Biochemist: The target is an ADF-H domain-containing protein from the yeast family Pichiaceae, or possibly one domain of it. Its sequence is MEAQIYNIDSNTYEIKFEESEYPIDSINSLIEELPDNSPRFIILSYPFESKDGRKVNPLIFIYWRPSTSKQDNKMLFAGCLDLFKDQVSASKFIEIVDEEEFEDLVDQIMQ

The starting minibinder has 65 residues: SNELLDQIIEALRNGDFDRAVELLRQYKDQVENKMQVQAIIRQVEKYPDNPETIDKIIEVLEALQ

Predicted complex (target, then binder):
């Protein structure tokens, strides 16, 4: 799997790829890169074998929106969400508001 | 030297947010970074009564000139 995290620059209102020190190649490493109190857009490539034996690699849009985020940040990300979703054209959209919801993520991807 | 940006900034300073959004939509059609302009439009539409947001938008637009 591979994940890319995007932030919004509050000074320019530009959506920017957020570089990580280490590759994000697992769900645990993705959780470790996410801020506790600020939203992010996440583009996840998650290859798996479906129950019928087909190899698939869906592109998943994850909206990380922790409940502890400041209102200004929530507003900024909410304003950009639909345009960024349309630009990415992911096969699934999943909103996550706390780390515990990542426990269900793989099941949601495979549905 | 962008007259459209000047008009947008003037509309925002005057509190004419409907006009500012209309002009911002025209500006979006002229630029490469359409997502940046759309983010600005959404902030004006959702938070016209927040002067800190409006002042920040004016600063962003001035930097684009």
């Amino acid at each position: 799997m591979e994940a890319q995290i995007y932030n919004i620059d509050s000074n320019t209102y530009e959506i920017k790829f957020e570089e990580s020190e280490y590759p994000i190649d697992s769900i645990n490493s993705l959780i470790e890169e996410l801020p506790d109190n600020s939203p992010r857009f996440i583009i996840l490539s998650y290859p798996f074998e479906s129950k019928d034996g087909r190899k698939v690699n869906p592109l998943i849009f994850i909206y990380w929106r922790p409940s502890t985020s400041k209102q200004d940040n929530k507003m900024l990300f909410a304003g950009c969400l639909d345009l960024f979703k349309d630009q990415v054209s992911a096969s699934k959209f999943i909103e996550i508001v706390d780390e515990e919801e990542f426990e269900d993520l793989v099941d949601q991807i495979m549905q | 030297s962008n007259e459209l940006l000047d008009q947008i900034i003037e509309a925002l300073r005057n509190g004419d947010f409907d006009r500012a959004v209309e002009l911002l939509r025209q500006y979006k059609d002229q630029v490469e970074n359409k997502m940046q302009v759309q983010a600005i439009i959404r902030q004006v539409e959702k938070y016209p009564d927040n002067p800190e947001t409006i002042d920040k938008i004016i600063e962003v637009l001035e930097a684009l000139q």

Where does it sit on the target?

Structural biologist: It lies across a helical face and a neighbouring strand and loop. The binder's third helix meets the target's M75, L76, G79 and L83 on the helical side and Y13 on the strand, while its fourth helix reaches the target's N11, T12 and Y13. All the structures and outcomes here come from a prediction model, and none is measured.

Biochemist: Each step is compared with the baseline, the best design so far. What does K56→N do in the fourth helix?

Structural biologist: Predicted binding is weaker. The lysine hydrogen-bonds to the target's N11, and with asparagine the model cannot place the binder reliably. Lysine's reach or charge may matter.

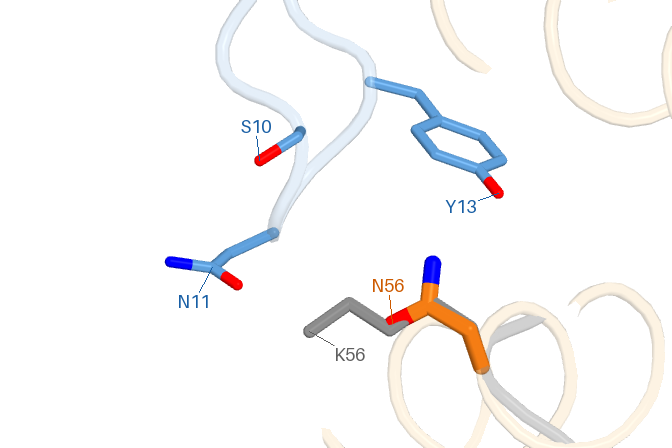
K56→N laid onto the earlier pose near target S10, N11 and Y13, with the old side chain gray, the new one orange and target residues blue. Only one of the repeated predictions is pictured each time, with dashes for its possible hydrogen bonds; the discussion ignores those that don't recur across predictions.

Biochemist: And Q38→M, in the third helix?

Structural biologist: The modelled interface improves greatly, and this becomes the baseline. Both side chains rest against the target's L83, but nonpolar methionine probably suits that leucine better than a polar amide does.

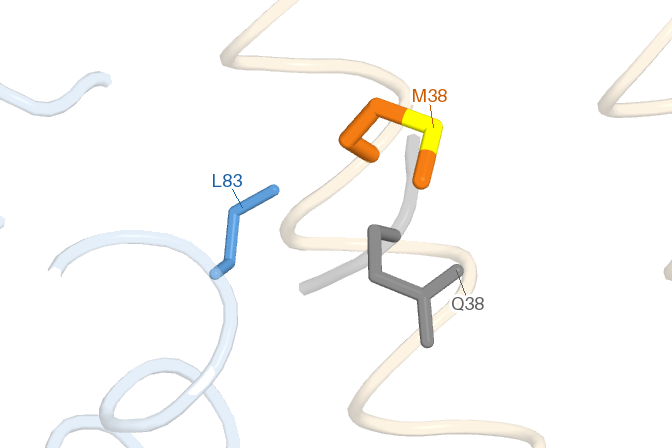
Q38→M beside target L83.

Biochemist: What about K56→Q?

Structural biologist: It is a far poorer predicted binder. Glutamine stays against the target's Y13, but its hydrogen bond goes to the backbone of S10 instead of to N11. A neutral amide seems no substitute for the charged amine.

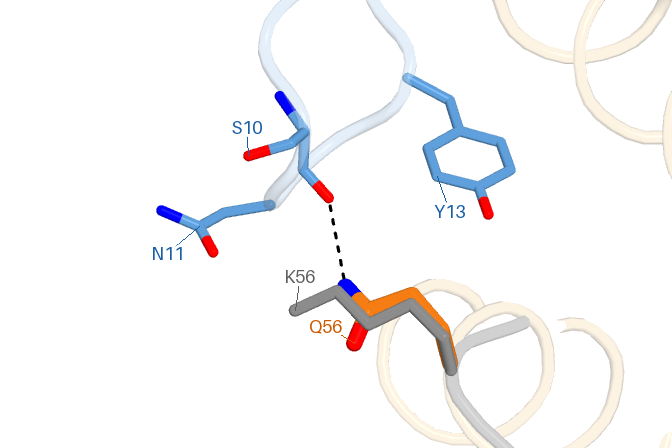
K56→Q with target S10, N11 and Y13.

Biochemist: How does I57→Y fare, one position along?

Structural biologist: It is much less likely to bind, by the model. Isoleucine lies against the target's Y13, whereas the tyrosine variant has no dependable placement. The ring may be too bulky here.

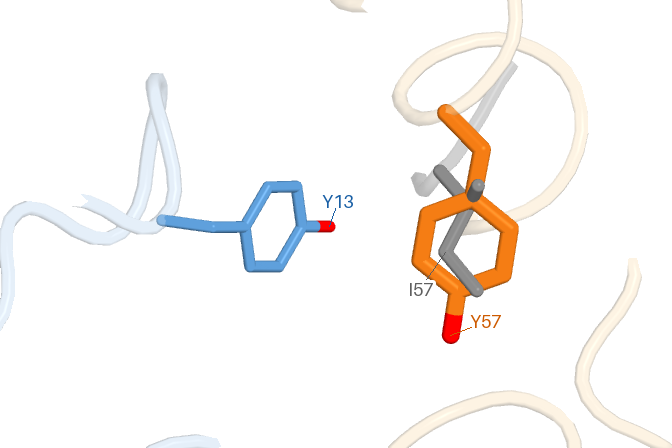
I57→Y next to target Y13.

Biochemist: What happens with I40→W in the third helix?

Structural biologist: Predicted binding is far weaker. This isoleucine also meets the target's Y13, and tryptophan leaves the complex uncertain, perhaps by crowding the space around that tyrosine.

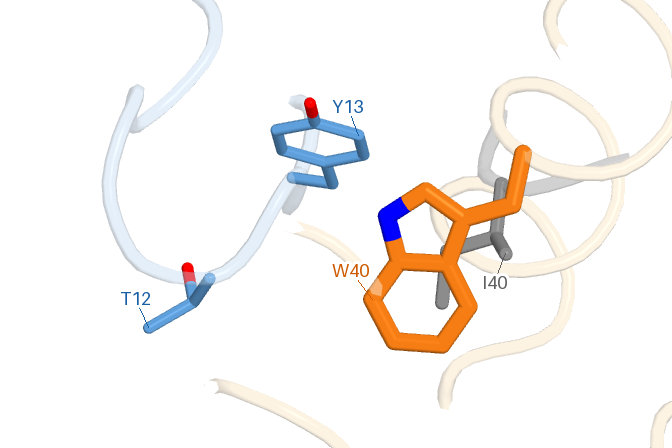
I40→W overlaid on the earlier pose, with target T12 and Y13.

Biochemist: And Q43→L, a turn further on?

Structural biologist: The modelled interface improves, so leucine is carried forward. It keeps glutamine's contacts with the target's Y13 and L76, while giving up hydrogen bonds to the backbone of M75 and L76. Nonpolar packing apparently outweighs those bonds. Elsewhere, binder I40 loses touch with target Y13, and binder K46 now packs against target A78 instead of bonding to its backbone.

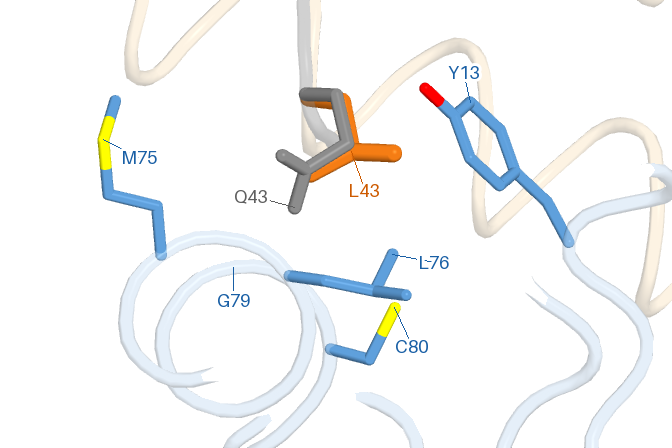
Q43→L among target Y13, M75, L76, G79 and C80.

Biochemist: What does Q30→R do in the second helix?

Structural biologist: Predicted binding is about the same, and the baseline stays. Neither residue makes lasting contact with the target. Binder L43 picks up a contact with target G79, to no evident benefit.

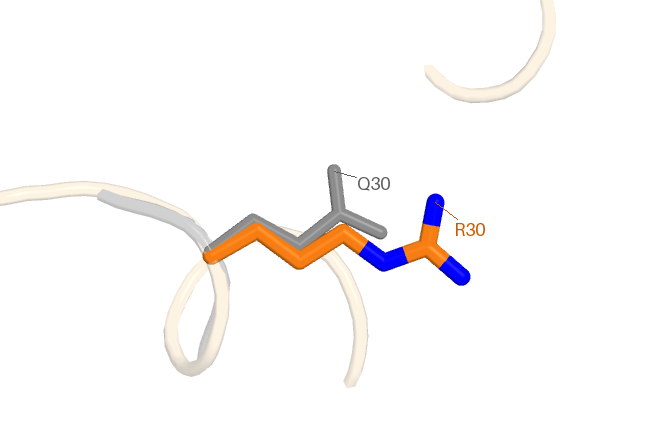
Q30→R, with no target residue near enough to draw.

Biochemist: How about Y47→F, in the loop after the third helix?

Structural biologist: The modelled interface deteriorates sharply. The ring still sits against the target's M75, but lacks the hydroxyl that bonds to that residue's backbone. This loss is the likely cause, even though binder K46 trades its packing against target A78 for a backbone hydrogen bond there and a salt bridge to D82.

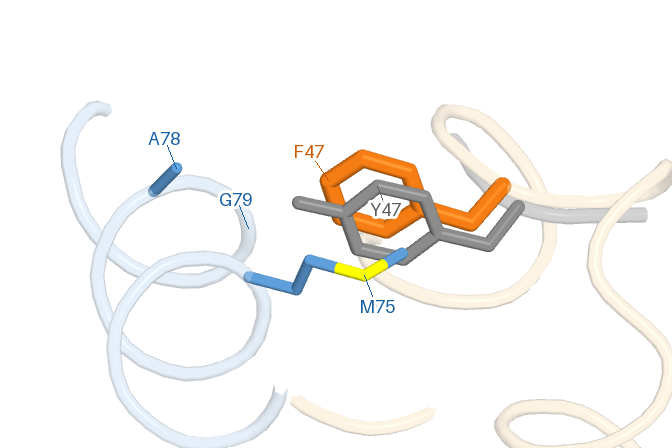
Y47→F with target M75, A78 and G79.

Biochemist: And its neighbour, K46→P?

Structural biologist: That is a much poorer predicted binder. Lysine lies over the target's A78 and G79, and with proline no convincing arrangement emerges. Proline lacks a backbone NH, so it may distort the end of the helix as well as removing those contacts.

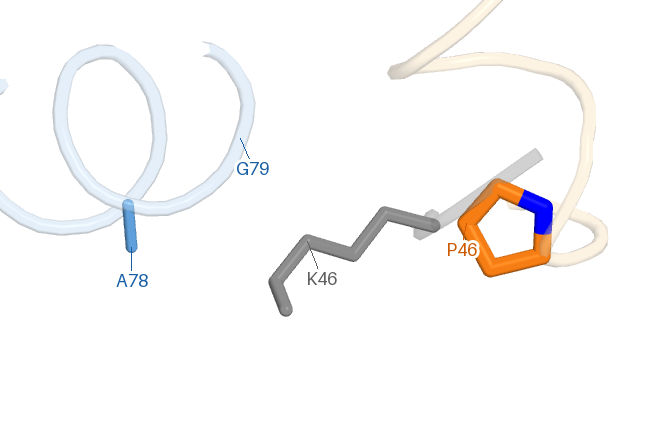
K46→P superimposed on the earlier pose, by target A78 and G79.

Biochemist: What comes of I57→M?

Structural biologist: Predicted binding is much weaker. In this baseline isoleucine only grazes the target's Y13, while methionine packs against it, so the contacts don't explain the result. Given the tyrosine variant too, isoleucine's compact, branched shape may support the binder's own fold.

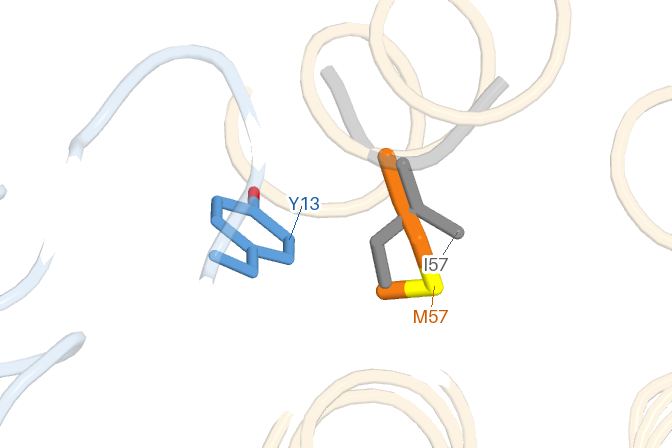
I57→M beside target Y13.

Biochemist: What about A39→V, in the middle of the third helix?

Structural biologist: Predicted binding is stronger, and valine joins the baseline. Alanine only brushes the target's Y13, C80 and L83. Valine settles against Y13, I15 and C80, and its extra methyl groups plausibly fill a gap between the target's strand and helix. Binder I40 regains target Y13, binder Y47 reaches target G79, and binder K46 leaves target A78 and forms a salt bridge with D82. Binder K56 loses its hydrogen bond to target N11, so that bond appears dispensable.

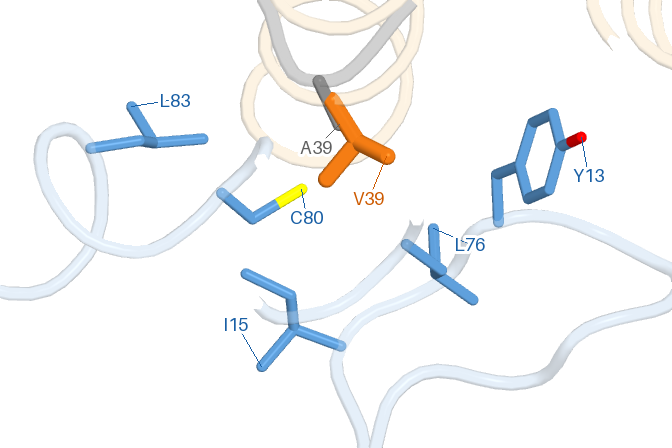
A39→V surrounded by target Y13, I15, L76, C80 and L83.

Biochemist: How does L43→R do?

Structural biologist: By the model, it is far less likely to bind. Leucine sits against the target's Y13 and L76. With arginine the binder docks differently, the new residue hydrogen-bonding to target S45 and the N57 backbone and touching L59. The original nonpolar spot probably cannot accommodate a long, charged side chain.

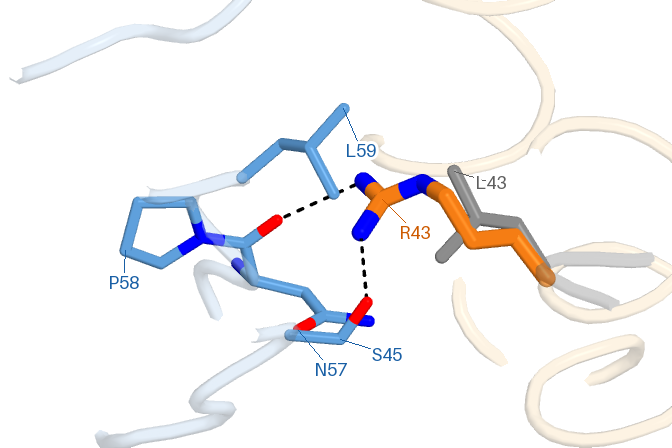
L43→R with the old binder laid onto the new pose, near target S45, N57, P58 and L59.

Biochemist: And R42→T, just before it?

Structural biologist: The predicted binding is essentially unchanged, so arginine stays. Contact shifts from the target's L83 to C80, which suggests that this position needs neither length nor charge.

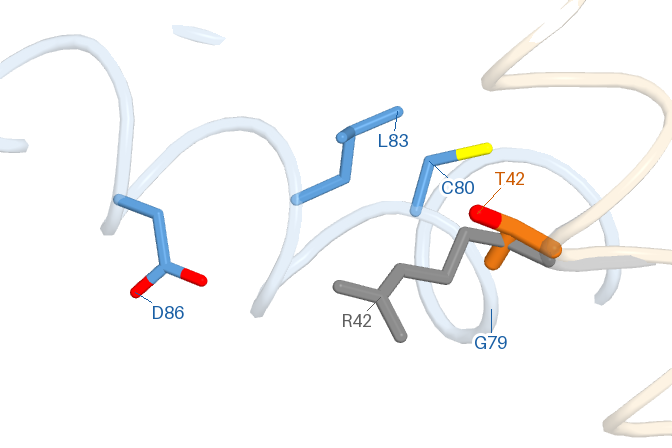
R42→T with target G79, C80, L83 and D86.

Biochemist: What does M35→F do, early in the third helix?

Structural biologist: The modelled interface deteriorates. Phenylalanine keeps methionine's contacts with the target's L83 and Q87 and adds I15. Binder K56 bonds to target N11 again, but binder I40 loses target Y13. The rigid ring may nudge the helix out of its preferred seating.

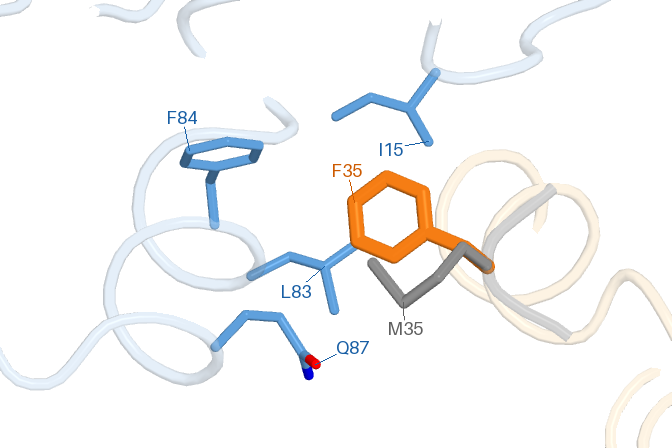
M35→F among target I15, L83, F84 and Q87.

Biochemist: What does Y47→F give on the present baseline?

Structural biologist: It is again a poorer predicted binder, though the drop is smaller. Packing against the target's M75 and G79 survives, and only the hydrogen bond to the M75 backbone disappears. That points more directly to the hydroxyl.

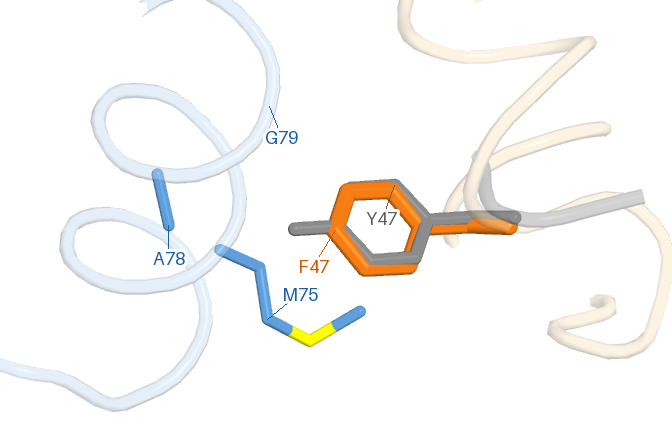
Y47→F beside target M75, A78 and G79.

Biochemist: And L43→Y?

Structural biologist: Predicted binding is far weaker. Where leucine fits against the target's Y13 and L76, tyrosine leaves the model unsure where the binder goes. The space seems to suit a medium-sized aliphatic group better than a large ring.

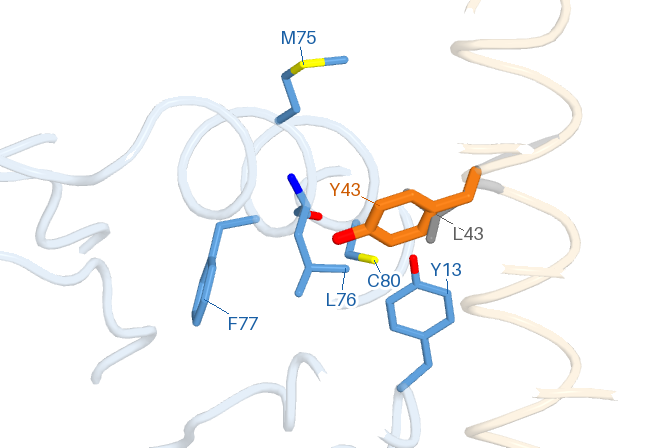
L43→Y laid onto the earlier pose, with target Y13, M75, L76, F77 and C80.

Biochemist: How about R42→Y?

Structural biologist: The design is much less likely to bind, by the model. Arginine leans on the target's L83, but the tyrosine variant finds no reliable position. Since threonine is tolerated, the ring's bulk is a likelier cause than the lost charge.

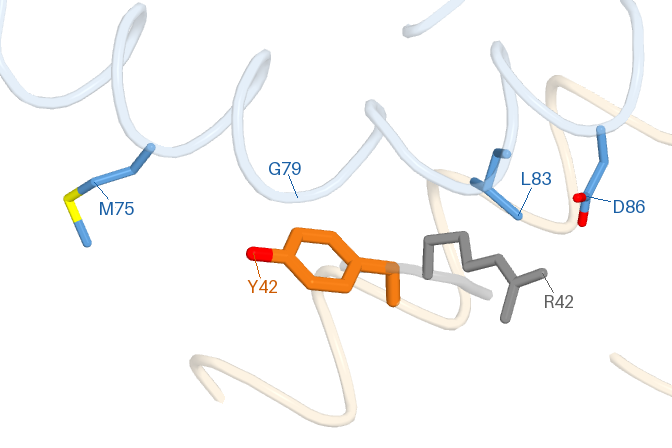
R42→Y near target M75, G79, L83 and D86.

Biochemist: What happens with K56→E?

Structural biologist: The modelled interface deteriorates severely. Lysine lies along the target's N11 and Y13. Glutamate hydrogen-bonds to Y13, but brings its negative charge close to the target's D72. Repulsion is plausible, and a preference for positive charge would also account for the asparagine and glutamine results.

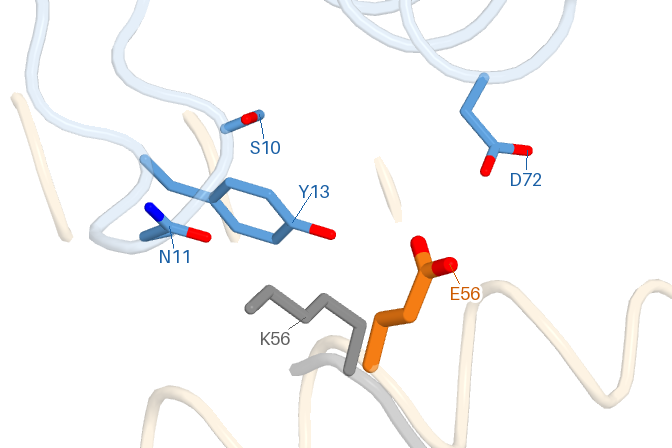
K56→E with target S10, N11, Y13 and D72.

Biochemist: Which design comes out best overall?

Structural biologist: The one carrying Q38→M/A39→V/Q43→L. It is a far better predicted binder than the start, and its interface is modelled with confidence. Its sequence is SNELLDQIIEALRNGDFDRAVELLRQYKDQVENKMQVMVIIRLVEKYPDNPETIDKIIEVLEALQ

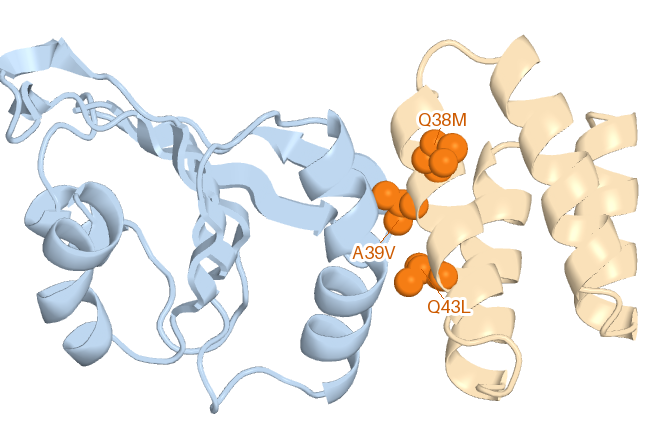
The final complex, with the target pale blue, the binder pale orange and the side chains of Q38→M/A39→V/Q43→L as orange spheres.

Biochemist: So what does this target want from a binder?

Structural biologist: The predictions favor a third helix with moderately sized, nonpolar side chains. Binder M35 and M38 cover target L83, binder V39 fits against target Y13, I15 and C80, and binder L43 spans target Y13 and L76. Binder I40 and V60 also flank the target's Y13.

Around that core, they favor tyrosine at binder position 47, whose hydroxyl can reach the target's M75 backbone, along with lysine at 56 and isoleucine at 57. Binder K46 pairs with target D82, and binder N33 and Q36 hydrogen-bond to target E14 and the T12 backbone, though no mutation tests those two.

They disfavor new aromatic rings at binder positions 35, 40, 42, 43 and 57, arginine at 43, proline at 46, methionine at 57, and an amide or acid at 56. An added contact alone does not ensure stronger predicted binding, as the side chain's shape and charge apparently have to suit the spot too.